# Fitting a nanobody to a DUF5675 protein

How does a binder cover exposed hydrophobic side chains while satisfying the charges around them? This site on a DUF5675 domain-containing protein, from a viral metagenome, poses that problem: leucines, isoleucines and a tyrosine lie among acidic and basic residues. All structures and binding changes here come from a model's predictions of each variant's interface, not from measurements.

Target: MNLVILNRYETSKFGTFSRLYTLSPNIFECFALELPWKGNQQNISCIPKDEYEVMFSYSPHFGRVYRVLNVPNRSNILIHSGNYGGDKSQGLISDTYGCILLGRKIGYLHNQKAILLSKFAISDFVKSLNEESFKLIINEVY

Starting nanobody: QVQLVESGGGLVQAGGSLRLSCAASGSLFNIIAEGWYRQAPGKQRELVAAIINGETLEYADSVKGRFTLSRDNAKNTVYLQMNSLKPEDTAVYYCNVFLRTSYWGQGTQVTVSS

In silico complex, binder last:
Amino acid sequence: MNLVILNRYETSKFGTFSRLYTLSPNIFECFALELPWKGNQQNISCIPKDEYEVMFSYSPHFGRVYRVLNVPNRSNILIHSGNYGGDKSQGLISDTYGCILLGRKIGYLHNQKAILLSKFAISDFVKSLNEESFKLIINEVY
Amino acid sequence: QVQLVESGGGLVQAGGSLRLSCAASGSLFNIIAEGWYRQAPGKQRELVAAIINGETLEYADSVKGRFTLSRDNAKNTVYLQMNSLKPEDTAVYYCNVFLRTSYWGQGTQVTVSS
């Protein structure tokens, strides 16, 4: 069985930043960005820390993506490209309604903390998993 | 700056047991995962068992119930107890410690005869 770890290490109005590690089938690592935790509320929160099954999929908008299955009270939670995961209620930019964004680097865009080189990170991530399903373990290591 | 020393491989008959050891030394802060991978001839390297963030045990489906991963914190040593061994378990077994990057042992051969 394929295995991916997402370790949330920082959360703020700019989002929830994680290190992501593929342990199987191939070794890979990058950064991830999610929304702040808002009690799993639809469209404004990251998803609960838990273990999830994740399947390869296609998005008309994003292309090759992964879909996180069986998230309580959520639908269409993807792993896809994007730069921002900020709290919109505080006027910050977000490219997600609860999905997980990947990037090669942490940095700043338009004076907002962001994840960078996102399309490259997604491409490398999908390749590292051979487009196969995996178990995702989301931890918090604050 | 992490060094891994593996031991415990060998030849065993089907149904037998082996215990692999991986002693780690060096800068061992913030271990993300530690455990064992294996690679049979002509196959891809696969995860066998891991301890994630020092807490969560994960096993490959093919070894669940037969293999047990454990850690001796005083010795910084990870053990893989392999019971009810099958010929399909024949492989080179690699210790892995995952910090900000992967550190690997040199591998130890496990051969299970039928």

Numbering is sequential along each chain. Initially, binder I32, A33 and F98 cover target Y21 and L23, while binder L47, I52 and E58 cover target L3, I5 and I137. Binder N53 hydrogen-bonds to target N7. Each variant is built on and compared with the parent, the best design up to that point.

## 1. What does S102N do in CDR3?

S102N is predicted to impair binding. Binder S102 only grazes target I27, and asparagine rests against it more fully. A polar amide may be a poor partner for that hydrocarbon, though the contacts leave the cause open. The parent stays.

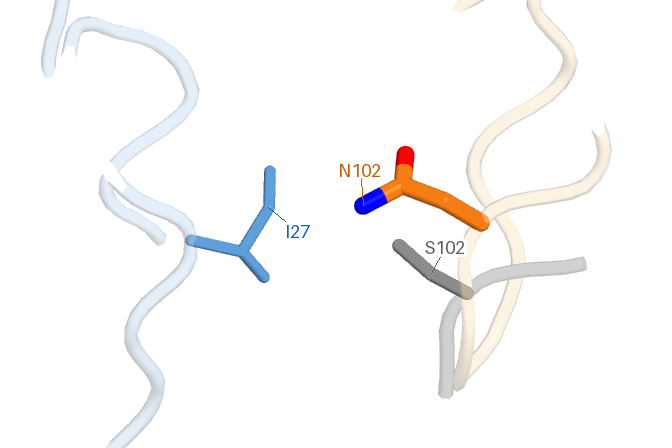
S102N beside target I27, with the old side chain gray, the new one orange and target residues blue. These views use one predicted model apiece and draw its polar contacts as dashes; only those that persist from model to model count as bonds in the text.

## 2. How does N30G+E55K+T56K+F98Y fare?

This variant outperforms the parent in silico and replaces it. In CDR2, K56 forms a salt bridge with target E51, which threonine hardly reached, and lies against target I137. In CDR3, Y98 keeps phenylalanine's contact with target Y21 and L23, leaves I27, and adds a hydrogen bond to E29. Binder positions 30 and 55 make no lasting contact before or after. Both new polar pairings are plausible contributors, but no swap is tested alone.

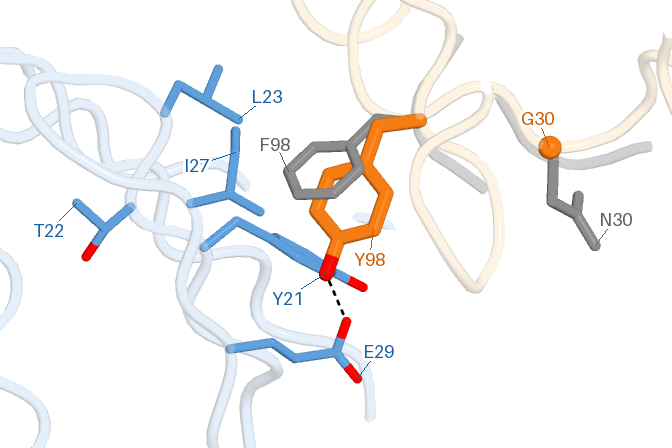
F98Y and N30G, with target Y21, L23, I27 and E29.

## 3. What follows from R100G+S102D?

The predicted effect is strongly negative, so both swaps are dropped. Binder position 100 only brushes target E29 as either residue, while D102 settles against target I27. Binder I52 loses target L3, and Y98 loses target L23. Glycine may loosen CDR3, and the pair also makes the loop more negative near an acidic target residue.

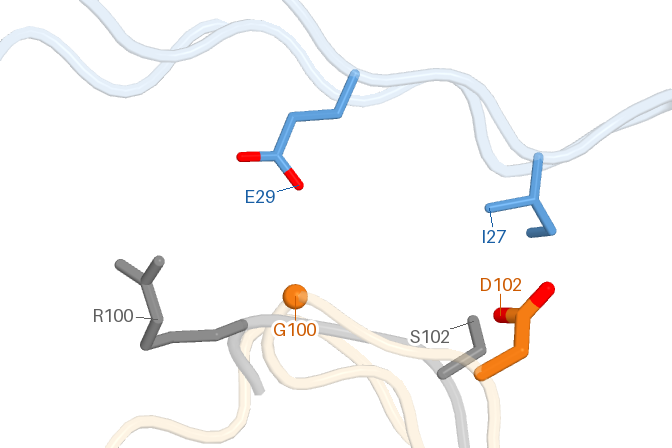
S102D and R100G, with target I27 and E29.

## 4. What about E58V+S102D?

The pair is computed to be favorable and is carried forward. In CDR2, E58 had a salt bridge to target K135 but sat near the like-charged E51. Valine gives up both and offers a nonpolar surface to target M1 and L3. Binder D102 touches target I27 and hydrogen-bonds to S24. Either swap could drive the gain. Since S102D also appears in variant 3, suspicion for that loss shifts toward R100G.

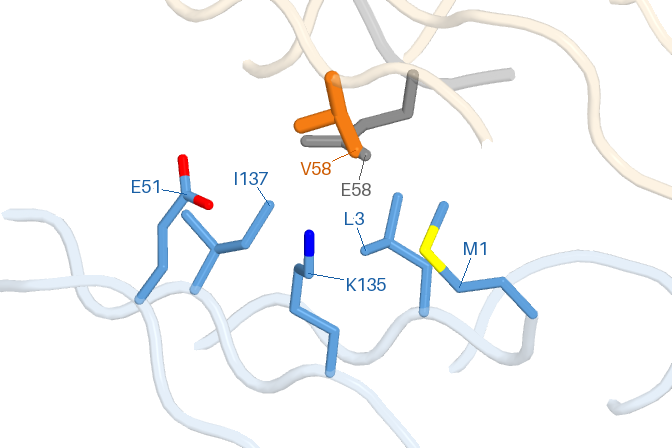
E58V, with target M1, L3, E51, K135 and I137.

## 5. How does the interface respond to K56H+Y98K?

It underperforms badly in silico, and the parent stands. Binder H56 hydrogen-bonds to target E51 in place of the salt bridge. K98 retains only target Y21, giving up L23, I27 and E29. The nanobody also repositions, with I32 leaving target Y21 and A33 leaving target L23. A flexible, charged chain probably covers this hydrophobic patch less well than a ring.

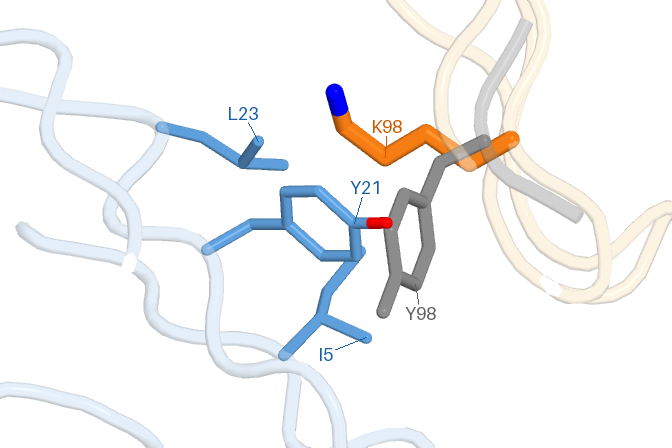
Y98K with target I5, Y21 and L23, the old binder laid onto the new pose.

## 6. What happens in CDR2 with I52W+K56N?

Predicted binding is severely impaired, and neither swap is kept. The model can no longer place the nanobody reliably, so new contacts cannot be read. Tryptophan may be too bulky where I52 met target L3 and I5, and neutral asparagine cannot reproduce the salt bridge to target E51.

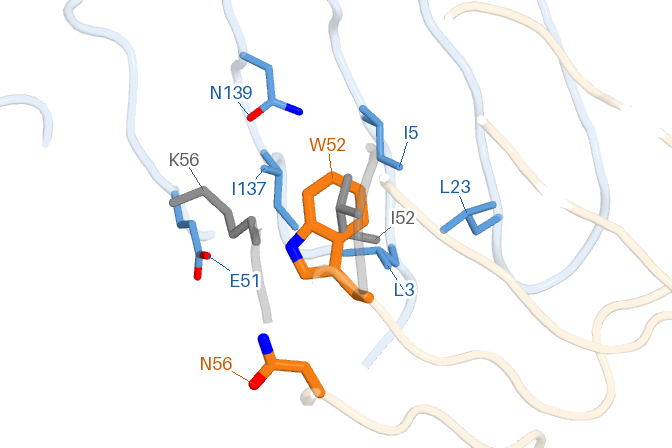
I52W and K56N, with target L3, I5, E51 and I137.

## 7. What is the effect of V58P?

V58P is computed to be highly unfavorable and is discarded. Valine lay against target M1 and L3, whereas the proline variant has no trustworthy docked arrangement. Proline is also nonpolar, but it restricts the backbone and lacks an amide hydrogen, so it may distort this end of CDR2.

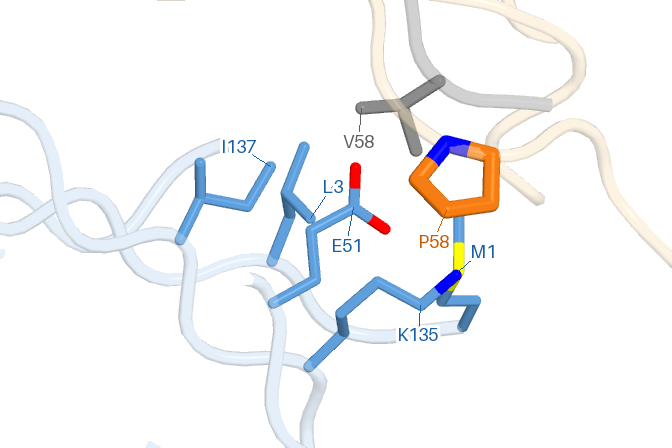
V58P laid onto the earlier design's pose, with target M1, L3, E51, K135 and I137.

## 8. Where does Y98Q+R100I lead?

It leads to a large drop in predicted binding, leaving the parent in place. Binder Q98 hydrogen-bonds to the target backbone at T22 and S24 and still touches L23 and I27, but loses Y21 and E29. I100 skims target I27 instead of E29. The new hydrogen bonds apparently cannot make up for removing the ring and the arginine together.

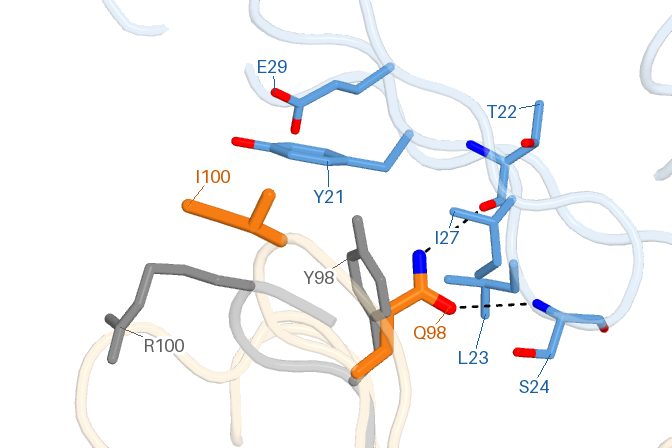
Y98Q and R100I, with target Y21, T22, L23, S24, I27 and E29.

## 9. How does N53F+R100S compare?

The predicted effect is negative, and the pair is set aside. In CDR2, F53 lies across target I5 and N7 but cannot supply asparagine's hydrogen bond to N7. Binder S100 has no sustained target contact, and K56 fits less closely against target E51. Losing a polar partner for target N7 may matter, as may losing the arginine.

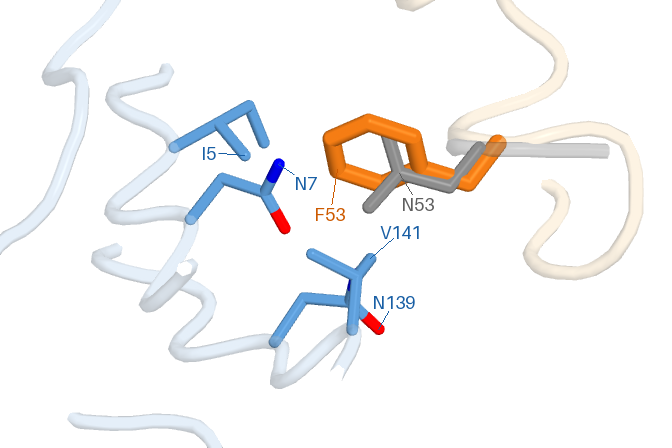
N53F, with target I5, N7, N139 and V141.

## 10. What comes of A33V+Y98F+R100P+D102S?

The combination underperforms in silico and is not retained. In CDR1, V33 meets target L23 as alanine did. F98 keeps target Y21 and L23 but loses I27 and the hydrogen bond to E29. P100 touches target R19 and makes a backbone hydrogen bond with Y21, while S102 trades target S24 and I27 for a hydrogen bond to E29. With so many exchanges, no single cause stands out.

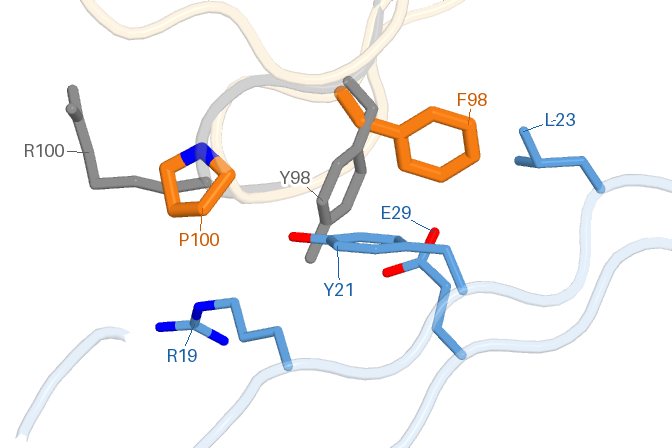
Y98F and R100P with target R19, Y21, L23 and E29, the old binder laid onto the new pose.

## 11. What does L99Q change in CDR3?

L99Q is predicted to improve binding and becomes the parent. Neither side chain holds a target contact, so the effect is probably indirect, perhaps through loop shape. Neighboring R100 now lies against target Y21 and forms a salt bridge with E29, while Y98 loses its hydrogen bond to that glutamate. Binder V58 exchanges target M1 for I137, which K56 releases.

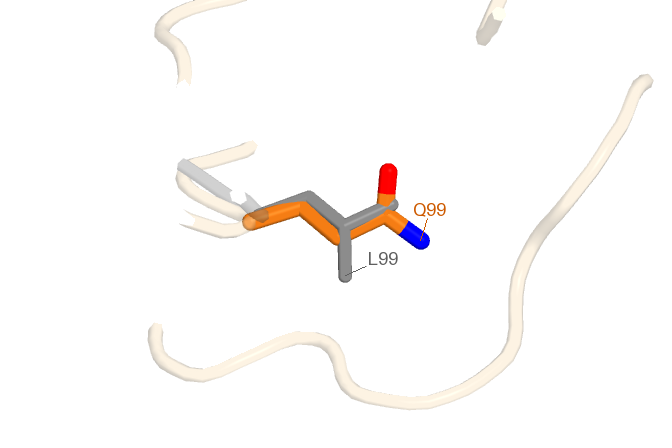
L99Q, with no target residue close enough to be drawn.

## 12. How does I32A play out in CDR1?

The swap is computed to be very unfavorable, so isoleucine stays. Alanine still touches target Y21, but binder R100 no longer does, and contacts gained elsewhere do not compensate. The larger side chain probably fills space around the target ring that a methyl group cannot.

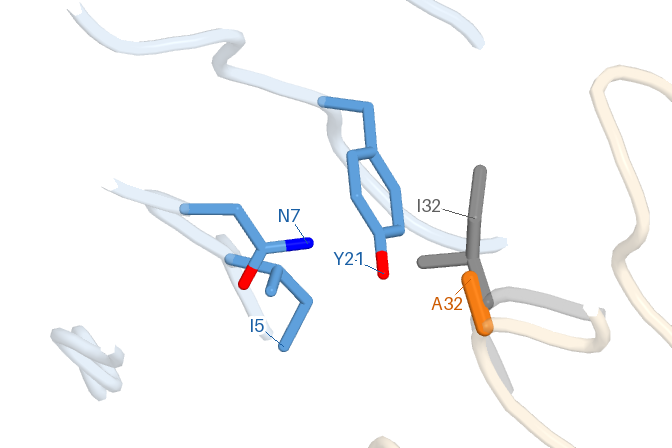
I32A, with target I5, N7 and Y21.

## 13. What does the charge reversal D102K do?

Its predicted effect is sharply negative, and aspartate remains. Lysine still touches target I27, but hydrogen-bonds to the backbone of target L23 instead of to S24. Framework Y37 likewise moves from target S24 to L23, and binder A33 loses target L23. The long, positive side chain seems to disturb the fit around this target loop.

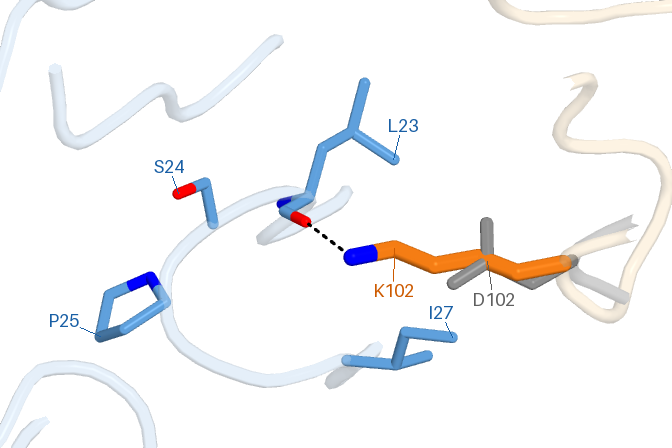
D102K, with target L23, S24, P25 and I27.

## 14. What results from I32L+A33G+V58S+Y98L?

This variant falls far below the parent in silico and is dropped. The nanobody sits differently, with L32 reaching target I5 and L23 as well as Y21. However, G33 loses target L23, S58 only grazes target L3 and I137, and L98 keeps target L23 without Y21 or I27. Thinner hydrophobic coverage is a likely explanation.

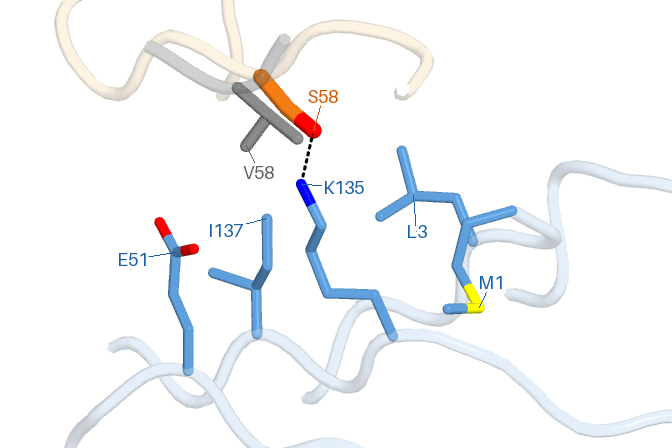
V58S, with target M1, L3, E51, K135 and I137.

## 15. And Y98L on its own?

Y98L is predicted to impair binding, so tyrosine is kept. Leucine touches target Y21 but not L23 or I27, and binder Y37 loses target S24. This single swap suggests that hydrophobicity is not enough without the ring's breadth. The loss is milder than in variant 14, implying that the other swaps there add a cost.

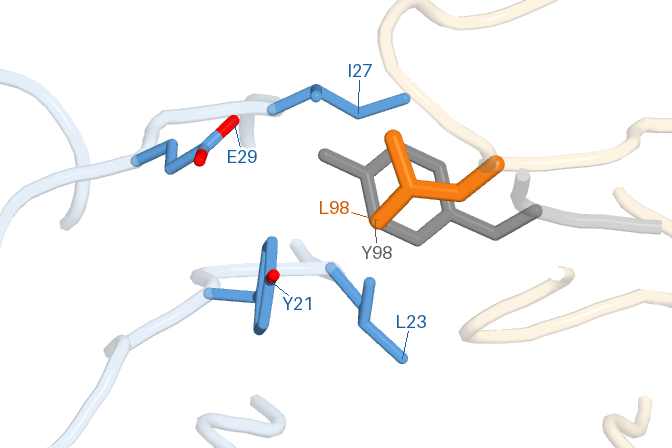
Y98L, with target Y21, L23, I27 and E29.

## What this target wants

The best design is variant 11, carrying N30G+E55K+T56K+E58V+F98Y+L99Q+S102D. It far outperforms the start in silico, and its interface is predicted with confidence.

Final nanobody: QVQLVESGGGLVQAGGSLRLSCAASGSLFGIIAEGWYRQAPGKQRELVAAIINGKKLVYADSVKGRFTLSRDNAKNTVYLQMNSLKPEDTAVYYCNVYQRTDYWGQGTQVTVSS

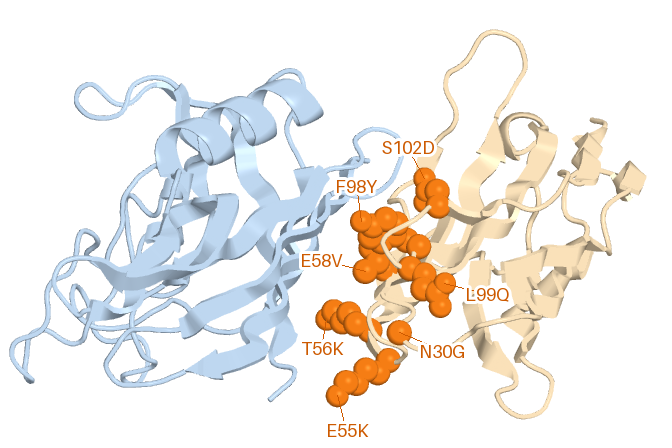
The final complex, with the target pale blue, the binder pale orange and side chains that differ from the start as orange spheres.

The predictions favor broad hydrophobic coverage of target Y21, L23 and I27, supplied by binder I32, A33 and an aromatic residue at 98, with tyrosine in the best design. Over target L3, I5 and I137, they favor the moderate aliphatic side chains of binder I52 and V58, supported by framework L47.

Around these patches, the favored design pairs binder K56 with target E51, R100 with target E29, N53 with target N7, and D102 and Y37 with target S24. Most of these preferences rest on combined swaps or modelled contacts alone. Glutamine at binder position 99 is favored by itself, despite making no steady contact.

Single swaps argue against binder alanine at 32, proline at 58, leucine at 98, and asparagine or lysine at 102. Combined swaps suggest caution with bulky rings at 52 and 53, and with removing the positive charge at 56 or 100.